# Designing a minibinder against YhbY

Our target is the ribosome assembly RNA-binding protein YhbY, from Eubacteriales.

Target sequence: MITTKQRAYLRGLGNALDPVAQIGKEGLTENALTGINLLLEARELVKIKVLKNCDEDTKTLANEIAARLGADIVQVIGYICILYKKSTRKDFKHIQLP

Starting minibinder: SPEEKALANFVAGITIEDLLFASRQLAKMIEALRGKKAKKAEKEHKRLIRFFKEAVKQLKKRKLSKKDKKELKEFEKKLKEAESQ

This is the structural model for those sequences.
């Protein structure tokens, strides 16, 4: 679990990101979880947009994703959540956390 | 079905680069399933094959570079091989 200082650092990095995935009215399916996990492995830090037609609260979805994937919540604002998970890739230049 | 539509909608929002990265991980994901019991591995294998089939379908709708088109064709061959296992 990342520290408060690490979360603030990641939040600064995350502000510049474009959303890389969306969750719509079908919510968080097993396939969406697979896709988000692959995105975290590729990038470590991902921004996800929750569409207005999704019935689930964005913070609730973010908590569920984080719990299911072992990721950390960096930020939840409006319909946007930013997640972090250290990649297991050996050839990856990992984000250097403070 | 609702699950198929949800998968299509989710994958449609993923970048080309991420889908191509995921394609390079496919063999690794399938090999990891070989260490598990056949029933669990078979269910997860089928779900992963369907995930990547949808990814290919969505990539084909996009404007792809010549390099990306070649990589996609190579991935499709590997996906068909993995499906037959």
């Amino acid at each position: 679990m990342i520290t408060t200082k690490q979360r603030a650092y990641l939040r600064g990095l995350g502000n510049a990101l474009d959303p890389v995935a969306q969750i719509g009215k079908e919510g968080l399916t097993e396939n969406a979880l697979t896709g988000i996990n692959l995105l975290l492995e590729a990038r470590e830090l991902v921004k996800i947009k929750v569409l207005k037609n999704c019935d689930e609260d964005t913070k609730t979805l973010a908590n569920e994703i984080a719990a299911r994937l072992g990721a950390d919540i960096v930020q939840v604002i409006g319909y946007i959540c930013i997640l972090y998970k250290k990649s297991t890739r050996k050839d990856f230049k990992h984000i250097q956390l403070p | 079905s609702p699950e198929e539509k949800a998968l299509a909608n989710f994958v449609a929002g993923i970048t080309i680069e991420d889908l191509l990265f995921a394609s390079r991980q496919l063999a690794k994901m399938i090999e990891a399933l070989r260490g598990k019991k056949a029933k669990k591995a078979e269910k997860e294998h089928k779900r992963l094959i369907r995930f990547f089939k949808e990814a290919v379908k969505q990539l084909k709708k996009r404007k792809l570079s010549k390099k990306d088109k070649k990589e996609l064709k190579e991935f499709e061959k590997k996906l068909k091989e993995a499906e037959s296992q």

All structures and binding effects here are computed, and none has been tested in the laboratory.

## The target's helix and neighboring strand

We begin with p.Ile14Leu + p.Phe51Ala + p.Phe52Tyr, which is predicted to bind far more weakly. No reliable complex emerges, so the starting design remains our template, the design each candidate is built from and compared with. In it, the binder's Phe51, on helix 3, covers target Asn31, Thr34, Gly35 and Leu38, while Phe52 meets Leu38. Alanine would leave much of that surface bare, though any of the substitutions could contribute.

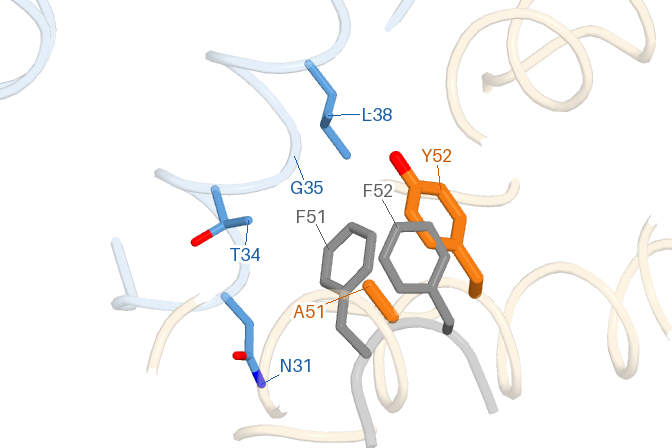
Binder p.Phe51Ala + p.Phe52Tyr near target Asn31, Thr34, Gly35 and Leu38, with old side chains gray, new ones orange and target residues blue. Throughout, dashed lines are the polar contacts of just the one model drawn; the text goes by what most predictions agree on, which may be fewer bonds.

The calculation disfavors p.Ala6Gly + p.Asp18Leu + p.Phe21Ala. On binder helix 2, Leu18 reaches target Val20 but cannot keep aspartate's salt bridge to Arg43. Ala21 gives up the ring's contacts with target Glu41 and Arg89, and Gly6 only grazes target Glu26. The binder's Arg47 also loses its hydrogen bonds, so the damage has several possible sources.

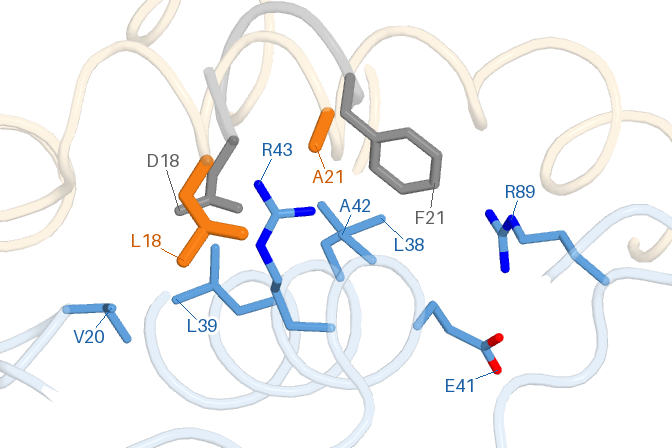
Binder p.Asp18Leu + p.Phe21Ala beside target Leu39, Glu41, Ala42, Arg43 and Arg89.

On helix 1, p.Pro2Lys + p.Asn9Leu is predicted to be deleterious. Lys2 rests against target Glu26, which proline only brushed, and Leu9 lightly touches target Gln22 and Ile23, where asparagine had no lasting partner. These contacts do not explain the decline.

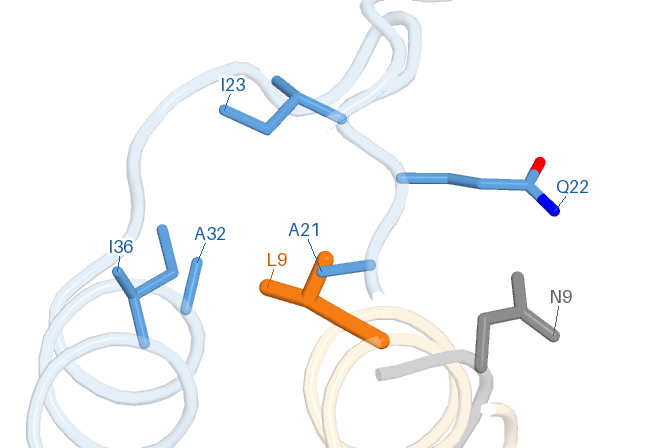
Binder p.Asn9Leu near target Gln22 and Ile23, with the old binder laid onto the new pose.

With p.Phe10Met + p.Ala22Leu, the binder is predicted to bind much more tightly, and we have a new template. Flexible Met10 keeps the hydrophobic contacts with target Ala21, Ala32 and Ile36, though not Gly35. Leu22, on helix 2, reaches target Leu38 and Ala42, where alanine offered little. The binder's Asn9 now hydrogen-bonds to target Gln22, including backbone to backbone. Better packing and this strand contact plausibly outweigh some lost Arg47 hydrogen bonds, but neither substitution earns sole credit.

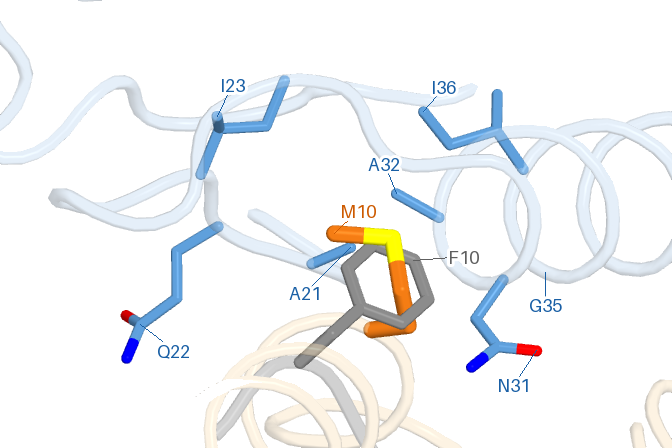
Binder p.Phe10Met among target Ala21, Ala32, Gly35 and Ile36.

Next, p.Pro2Lys + p.Met10Phe is predicted to be severely damaging. Lys2 again meets target Glu26, but the restored ring sits against target Gly35 and Leu39, away from Ala21, Ala32 and Ile36. The binder's Asn9 loses its hydrogen bonds to target Gln22, suggesting that helix 1 is less well seated.

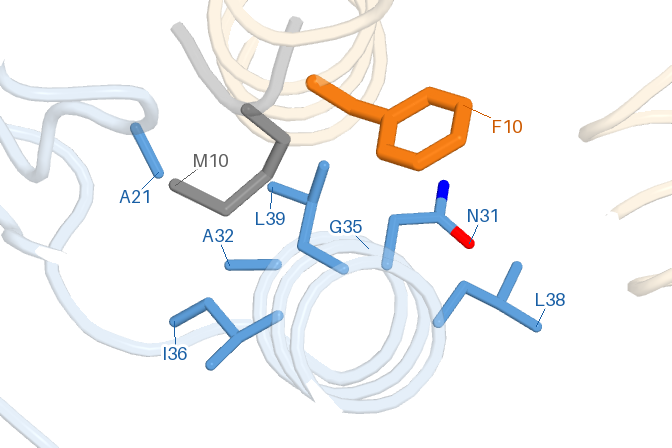
Binder p.Met10Phe near target Ala21, Ala32, Gly35, Ile36 and Leu39.

The related p.Pro2Lys + p.Met10Phe + p.Gln25Lys is also strongly disfavored. This time Phe10 covers target Ala21, Ala32, Gly35, Ile36 and Leu39, and Lys25 forms a salt bridge with target Glu41. Yet the binder's Asn9 again loses its hydrogen bonds to target Gln22. That shared loss may matter more than the attractive new contacts.

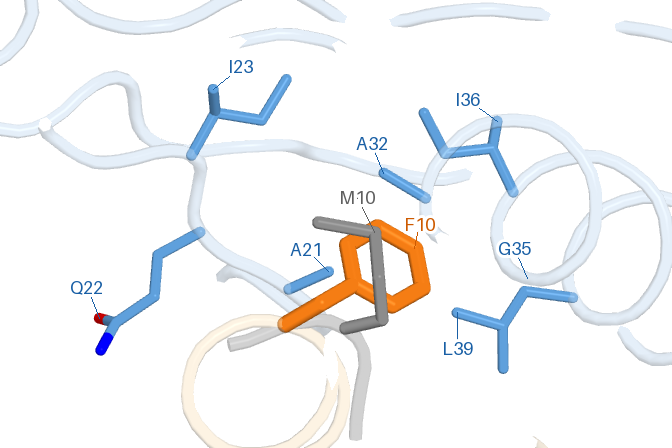
Binder p.Met10Phe with target Ala21, Gln22, Ala32, Ile36 and Leu39.

The candidate p.Asn9Leu + p.Met10Phe + p.Ile14Met is predicted to be advantageous and becomes the template. Phe10 makes the same broad contact, while Leu9 trades hydrogen bonding for packing against target Gln22 and Leu51. In the binder's loop, Met14 keeps isoleucine's contact with target Leu39. Leucine may suit the ring as a neighbor because it needs no precise hydrogen-bond geometry. Both Leu9 and Phe10 appeared in disfavored candidates, so context evidently matters.

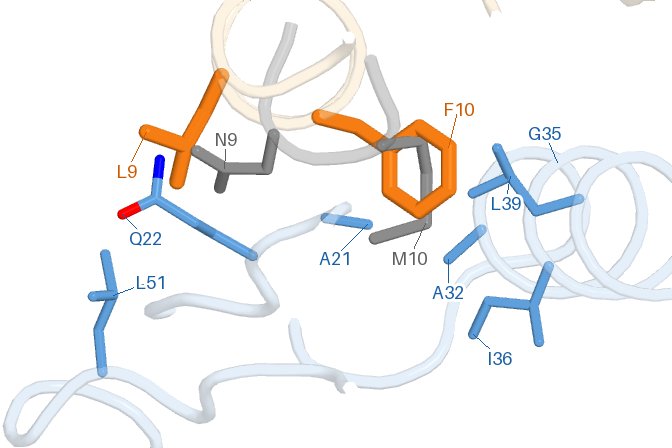
Binder p.Asn9Leu + p.Met10Phe against target Ala21, Gln22, Ile36, Leu39 and Leu51.

## Around target Leu38 and Gly35

For p.Pro2Lys + p.Gln25Glu + p.Lys77Arg, the predicted effect is neutral, and we keep the template. Glu25 lies against target Leu38 as glutamine did, Lys2 meets target Glu26, and position 77 on helix 4 stays clear of the target. The Leu38 contact probably uses the side chain's carbon stem, leaving its tip free to vary.

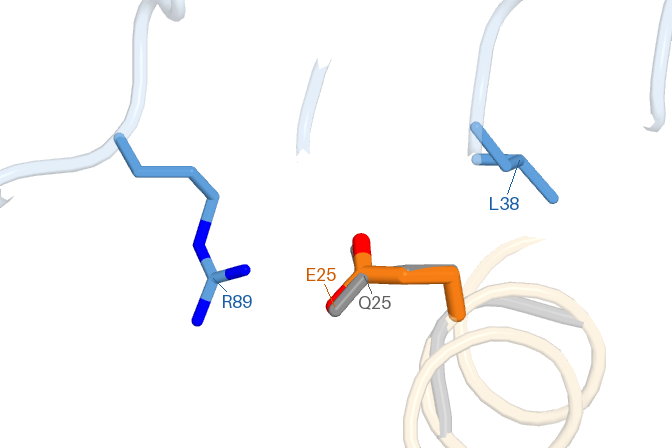
Binder p.Gln25Glu near target Leu38 and Arg89.

Much weaker binding is predicted for p.Leu7Met + p.Leu22Tyr. Met7 preserves the contact with target Asn31, and Tyr22 extends from target Leu38 to Gly35. A bulky ring could crowd a surface that the binder's Phe10 and Phe51 already use, but the contacts reveal no obvious defect.

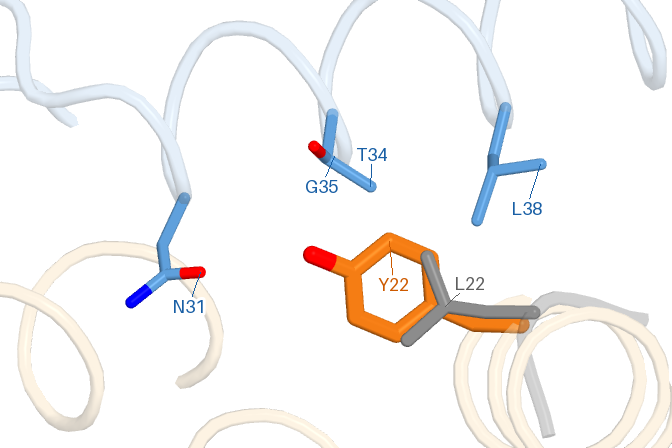
Binder p.Leu22Tyr beside target Gly35 and Leu38.

The combination p.Ala6Lys + p.Thr15Gln + p.Phe51Leu is predicted to be highly deleterious, and its placement on the target is uncertain. In the template, Ala6 meets target Glu26 and Thr15 skims target Arg43. Phe51 lies over target Asn31, Thr34 and Gly35. Glycine leaves a flat patch on a helix, which leucine may cover less well than a ring, although this substitution is not isolated.

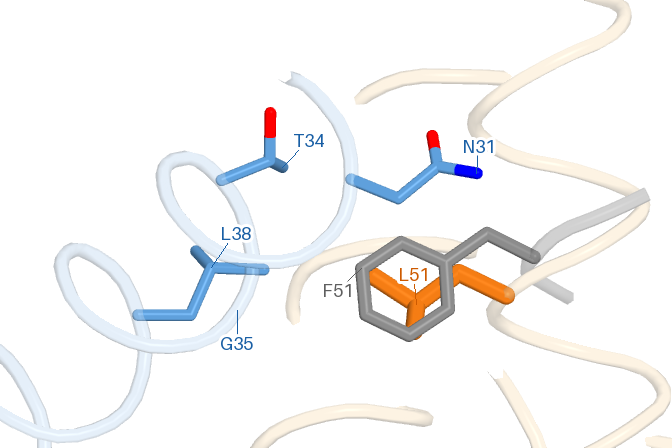
Binder p.Phe51Leu near target Asn31, Thr34, Gly35 and Leu38.

We see weaker predicted binding with p.Leu9Tyr + p.Phe10Met + p.Leu22Phe. Tyr9 loses target Leu51 and only grazes Gln22. Met10 touches target Asn31 and Ala32, abandoning the ring's wider footprint. Phe22 adds target Leu39, apparently without compensating. Methionine served well at position 10 with different neighbors, so the combination is the likelier problem.

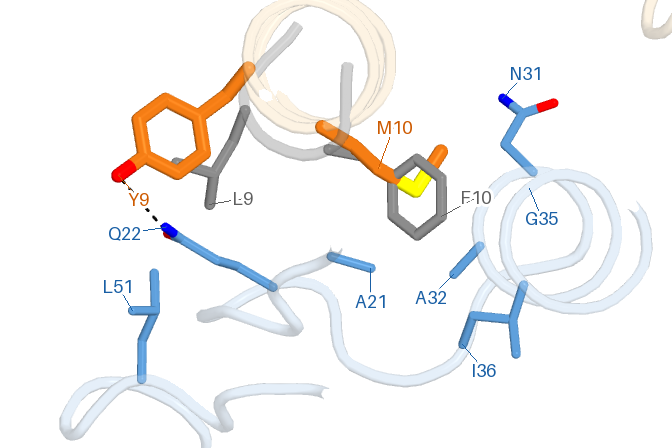
Binder p.Leu9Tyr + p.Phe10Met near target Gln22, Asn31, Ala32 and Leu51.

## Polar contacts along the target helix

The calculation strongly disfavors p.Phe10Tyr + p.Phe21Gln. Tyr10 hydrogen-bonds to the backbone of target Ala32 and Ile36 but loses Leu39. Gln21 hydrogen-bonds to target Arg89, giving up the ring's packing against Glu41, Ala42 and Arg89. The binder's Leu9 also lets go of the target. Polar groups must shed water to bind, so these new bonds may not repay the lost packing.

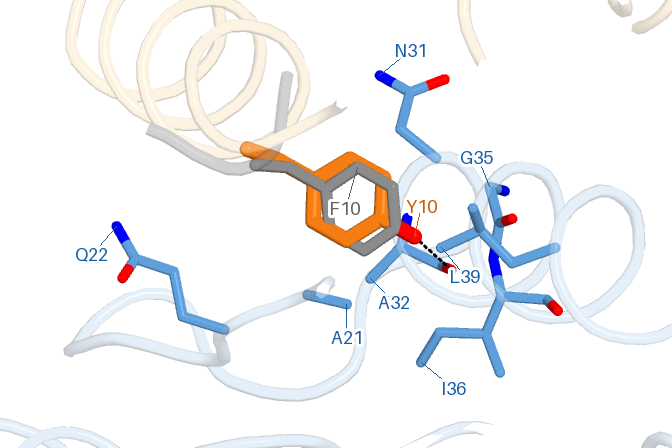
Binder p.Phe10Tyr among target Ala21, Ala32, Gly35, Ile36 and Leu39.

Then p.Leu7Met + p.Phe21Gln + p.Arg47Ser is predicted to be very damaging, with no dependable binding geometry. The template's Arg47, on helix 3, hydrogen-bonds to target Asn31, Thr34 and the Glu30 backbone. Serine is probably too short to replace it. However, Met7 and Gln21 have each appeared in another poor candidate, so the blame may be shared.

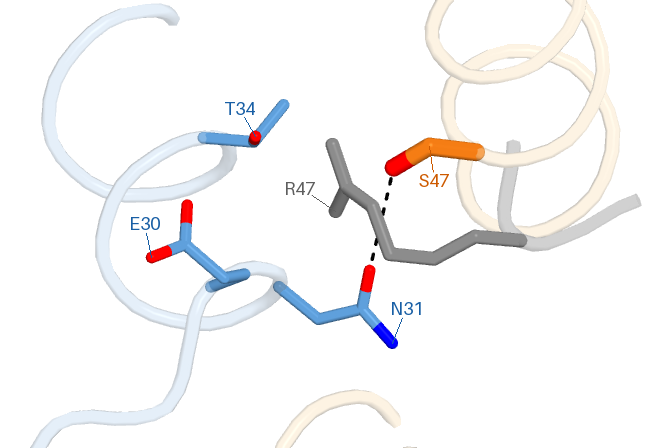
Binder p.Arg47Ser near target Glu30, Asn31 and Thr34.

By comparison, p.Leu9Phe + p.Phe51Tyr is predicted to be tolerated, with no clear gain, and the template stands. Phe9 retains target Gln22 and Leu51. Tyr51 stays against target Asn31 and Thr34 and hydrogen-bonds to the backbone of Asn31 and Gly35. Keeping an aromatic ring here seems more important than adding a hydroxyl.

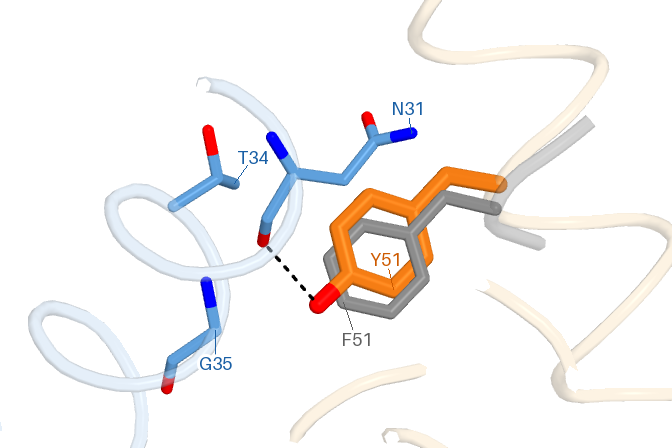
Binder p.Phe51Tyr against target Asn31, Thr34 and Gly35.

The candidate p.Pro2Lys + p.Leu9Tyr + p.Arg47Lys is predicted to bind far more weakly, and the model cannot place it reliably. Lysine retains the charge at position 47 but lacks arginine's branched hydrogen-bonding head, which engaged target Glu30, Asn31 and Thr34. That may matter, though Tyr9 could also be sacrificing the contact with target Leu51.

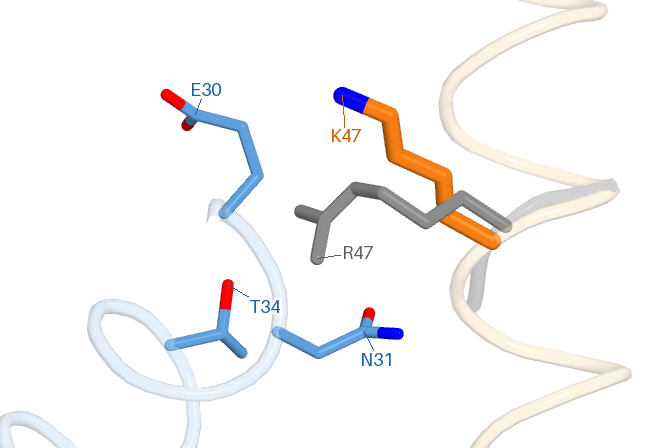
Binder p.Arg47Lys near target Glu30, Asn31 and Thr34, with the variant laid onto the earlier design's pose.

## Binder helix 2 and its surroundings

The substitutions p.Leu22Val + p.Gln25Lys + p.Phe52Leu are predicted to be beneficial, and they carry forward into the template. Val22 and Lys25 both keep their predecessors' contact with target Leu38, while neither the old nor the new residue 52 holds a lasting contact with the target. Smaller side chains at 22 and 52 might let the helices settle better, but the contacts leave the gain unexplained.

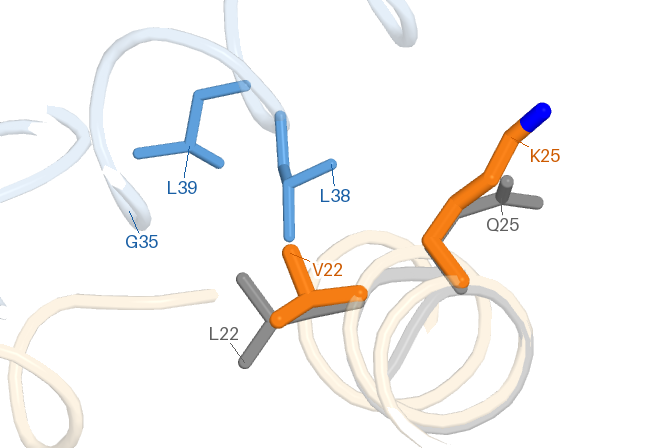
Binder p.Leu22Val + p.Gln25Lys near target Gly35, Leu38 and Leu39.

The pair p.Met14Gln + p.Phe21Leu is heavily disfavored by the calculation and yields no trustworthy complex. Gln14 puts a polar amide where methionine met target Leu39. Leu21 stays hydrophobic but lacks the broad ring that spanned target Glu41, Ala42 and Arg89. Either change could be responsible.

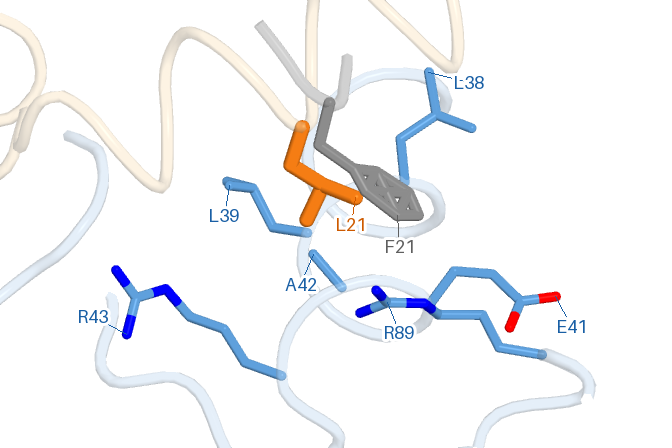
Binder p.Phe21Leu near target Glu41, Ala42 and Arg89, with the variant laid onto the earlier design's pose.

## What YhbY asks of a binder

The best design carries p.Asn9Leu + p.Ile14Met + p.Ala22Val + p.Gln25Lys + p.Phe52Leu. It is predicted to bind much more tightly than the starting design, through a confidently modeled interface.

Its sequence: SPEEKALALFVAGMTIEDLLFVSRKLAKMIEALRGKKAKKAEKEHKRLIRFLKEAVKQLKKRKLSKKDKKELKEFEKKLKEAESQ

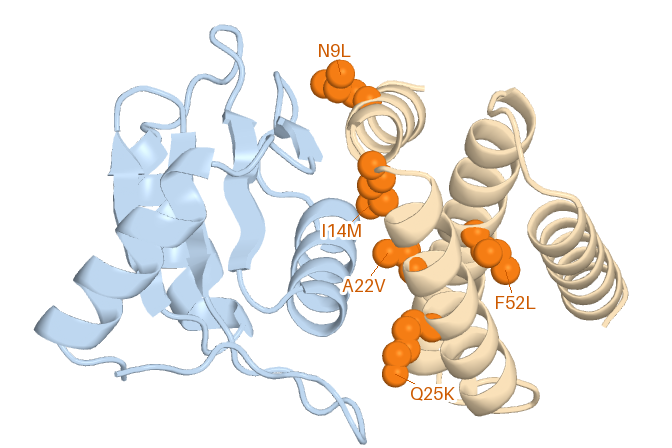
The final complex, with the target pale blue, the binder pale orange and side chains that differ from the start as orange spheres.

The predictions favor hydrophobic coverage of the target's helix and adjacent strand. Binder Phe10 spans target Ala21, Ala32, Gly35, Ile36 and Leu39, and does best with Leu9 or Phe9 against target Gln22 and Leu51. Met10 is an alternative beside Asn9. Binder Met14 adds nonpolar contact with target Leu39, while Val22, Lys25 and Leu26 gather around target Leu38. Position 22 appears to prefer valine or leucine, whereas 25 accepts either charge.

The calculations also favor keeping Phe21 against target Glu41, Ala42 and Arg89, and phenylalanine or tyrosine at binder position 51 near target Gly35. Polar support comes from binder Arg47 at target Glu30, Asn31 and Thr34, and from binder Asp18 paired with target Arg43.

Candidates fare poorly when they remove the ring at 21 or 51, replace Arg47, put a ring at 22, or bring in Met7, Tyr9 or Tyr10. Because these substitutions always came with others, each warning is an inference. Overall, the predictions favor keeping the packing intact, and an added hydrogen bond or salt bridge is no guarantee of improvement.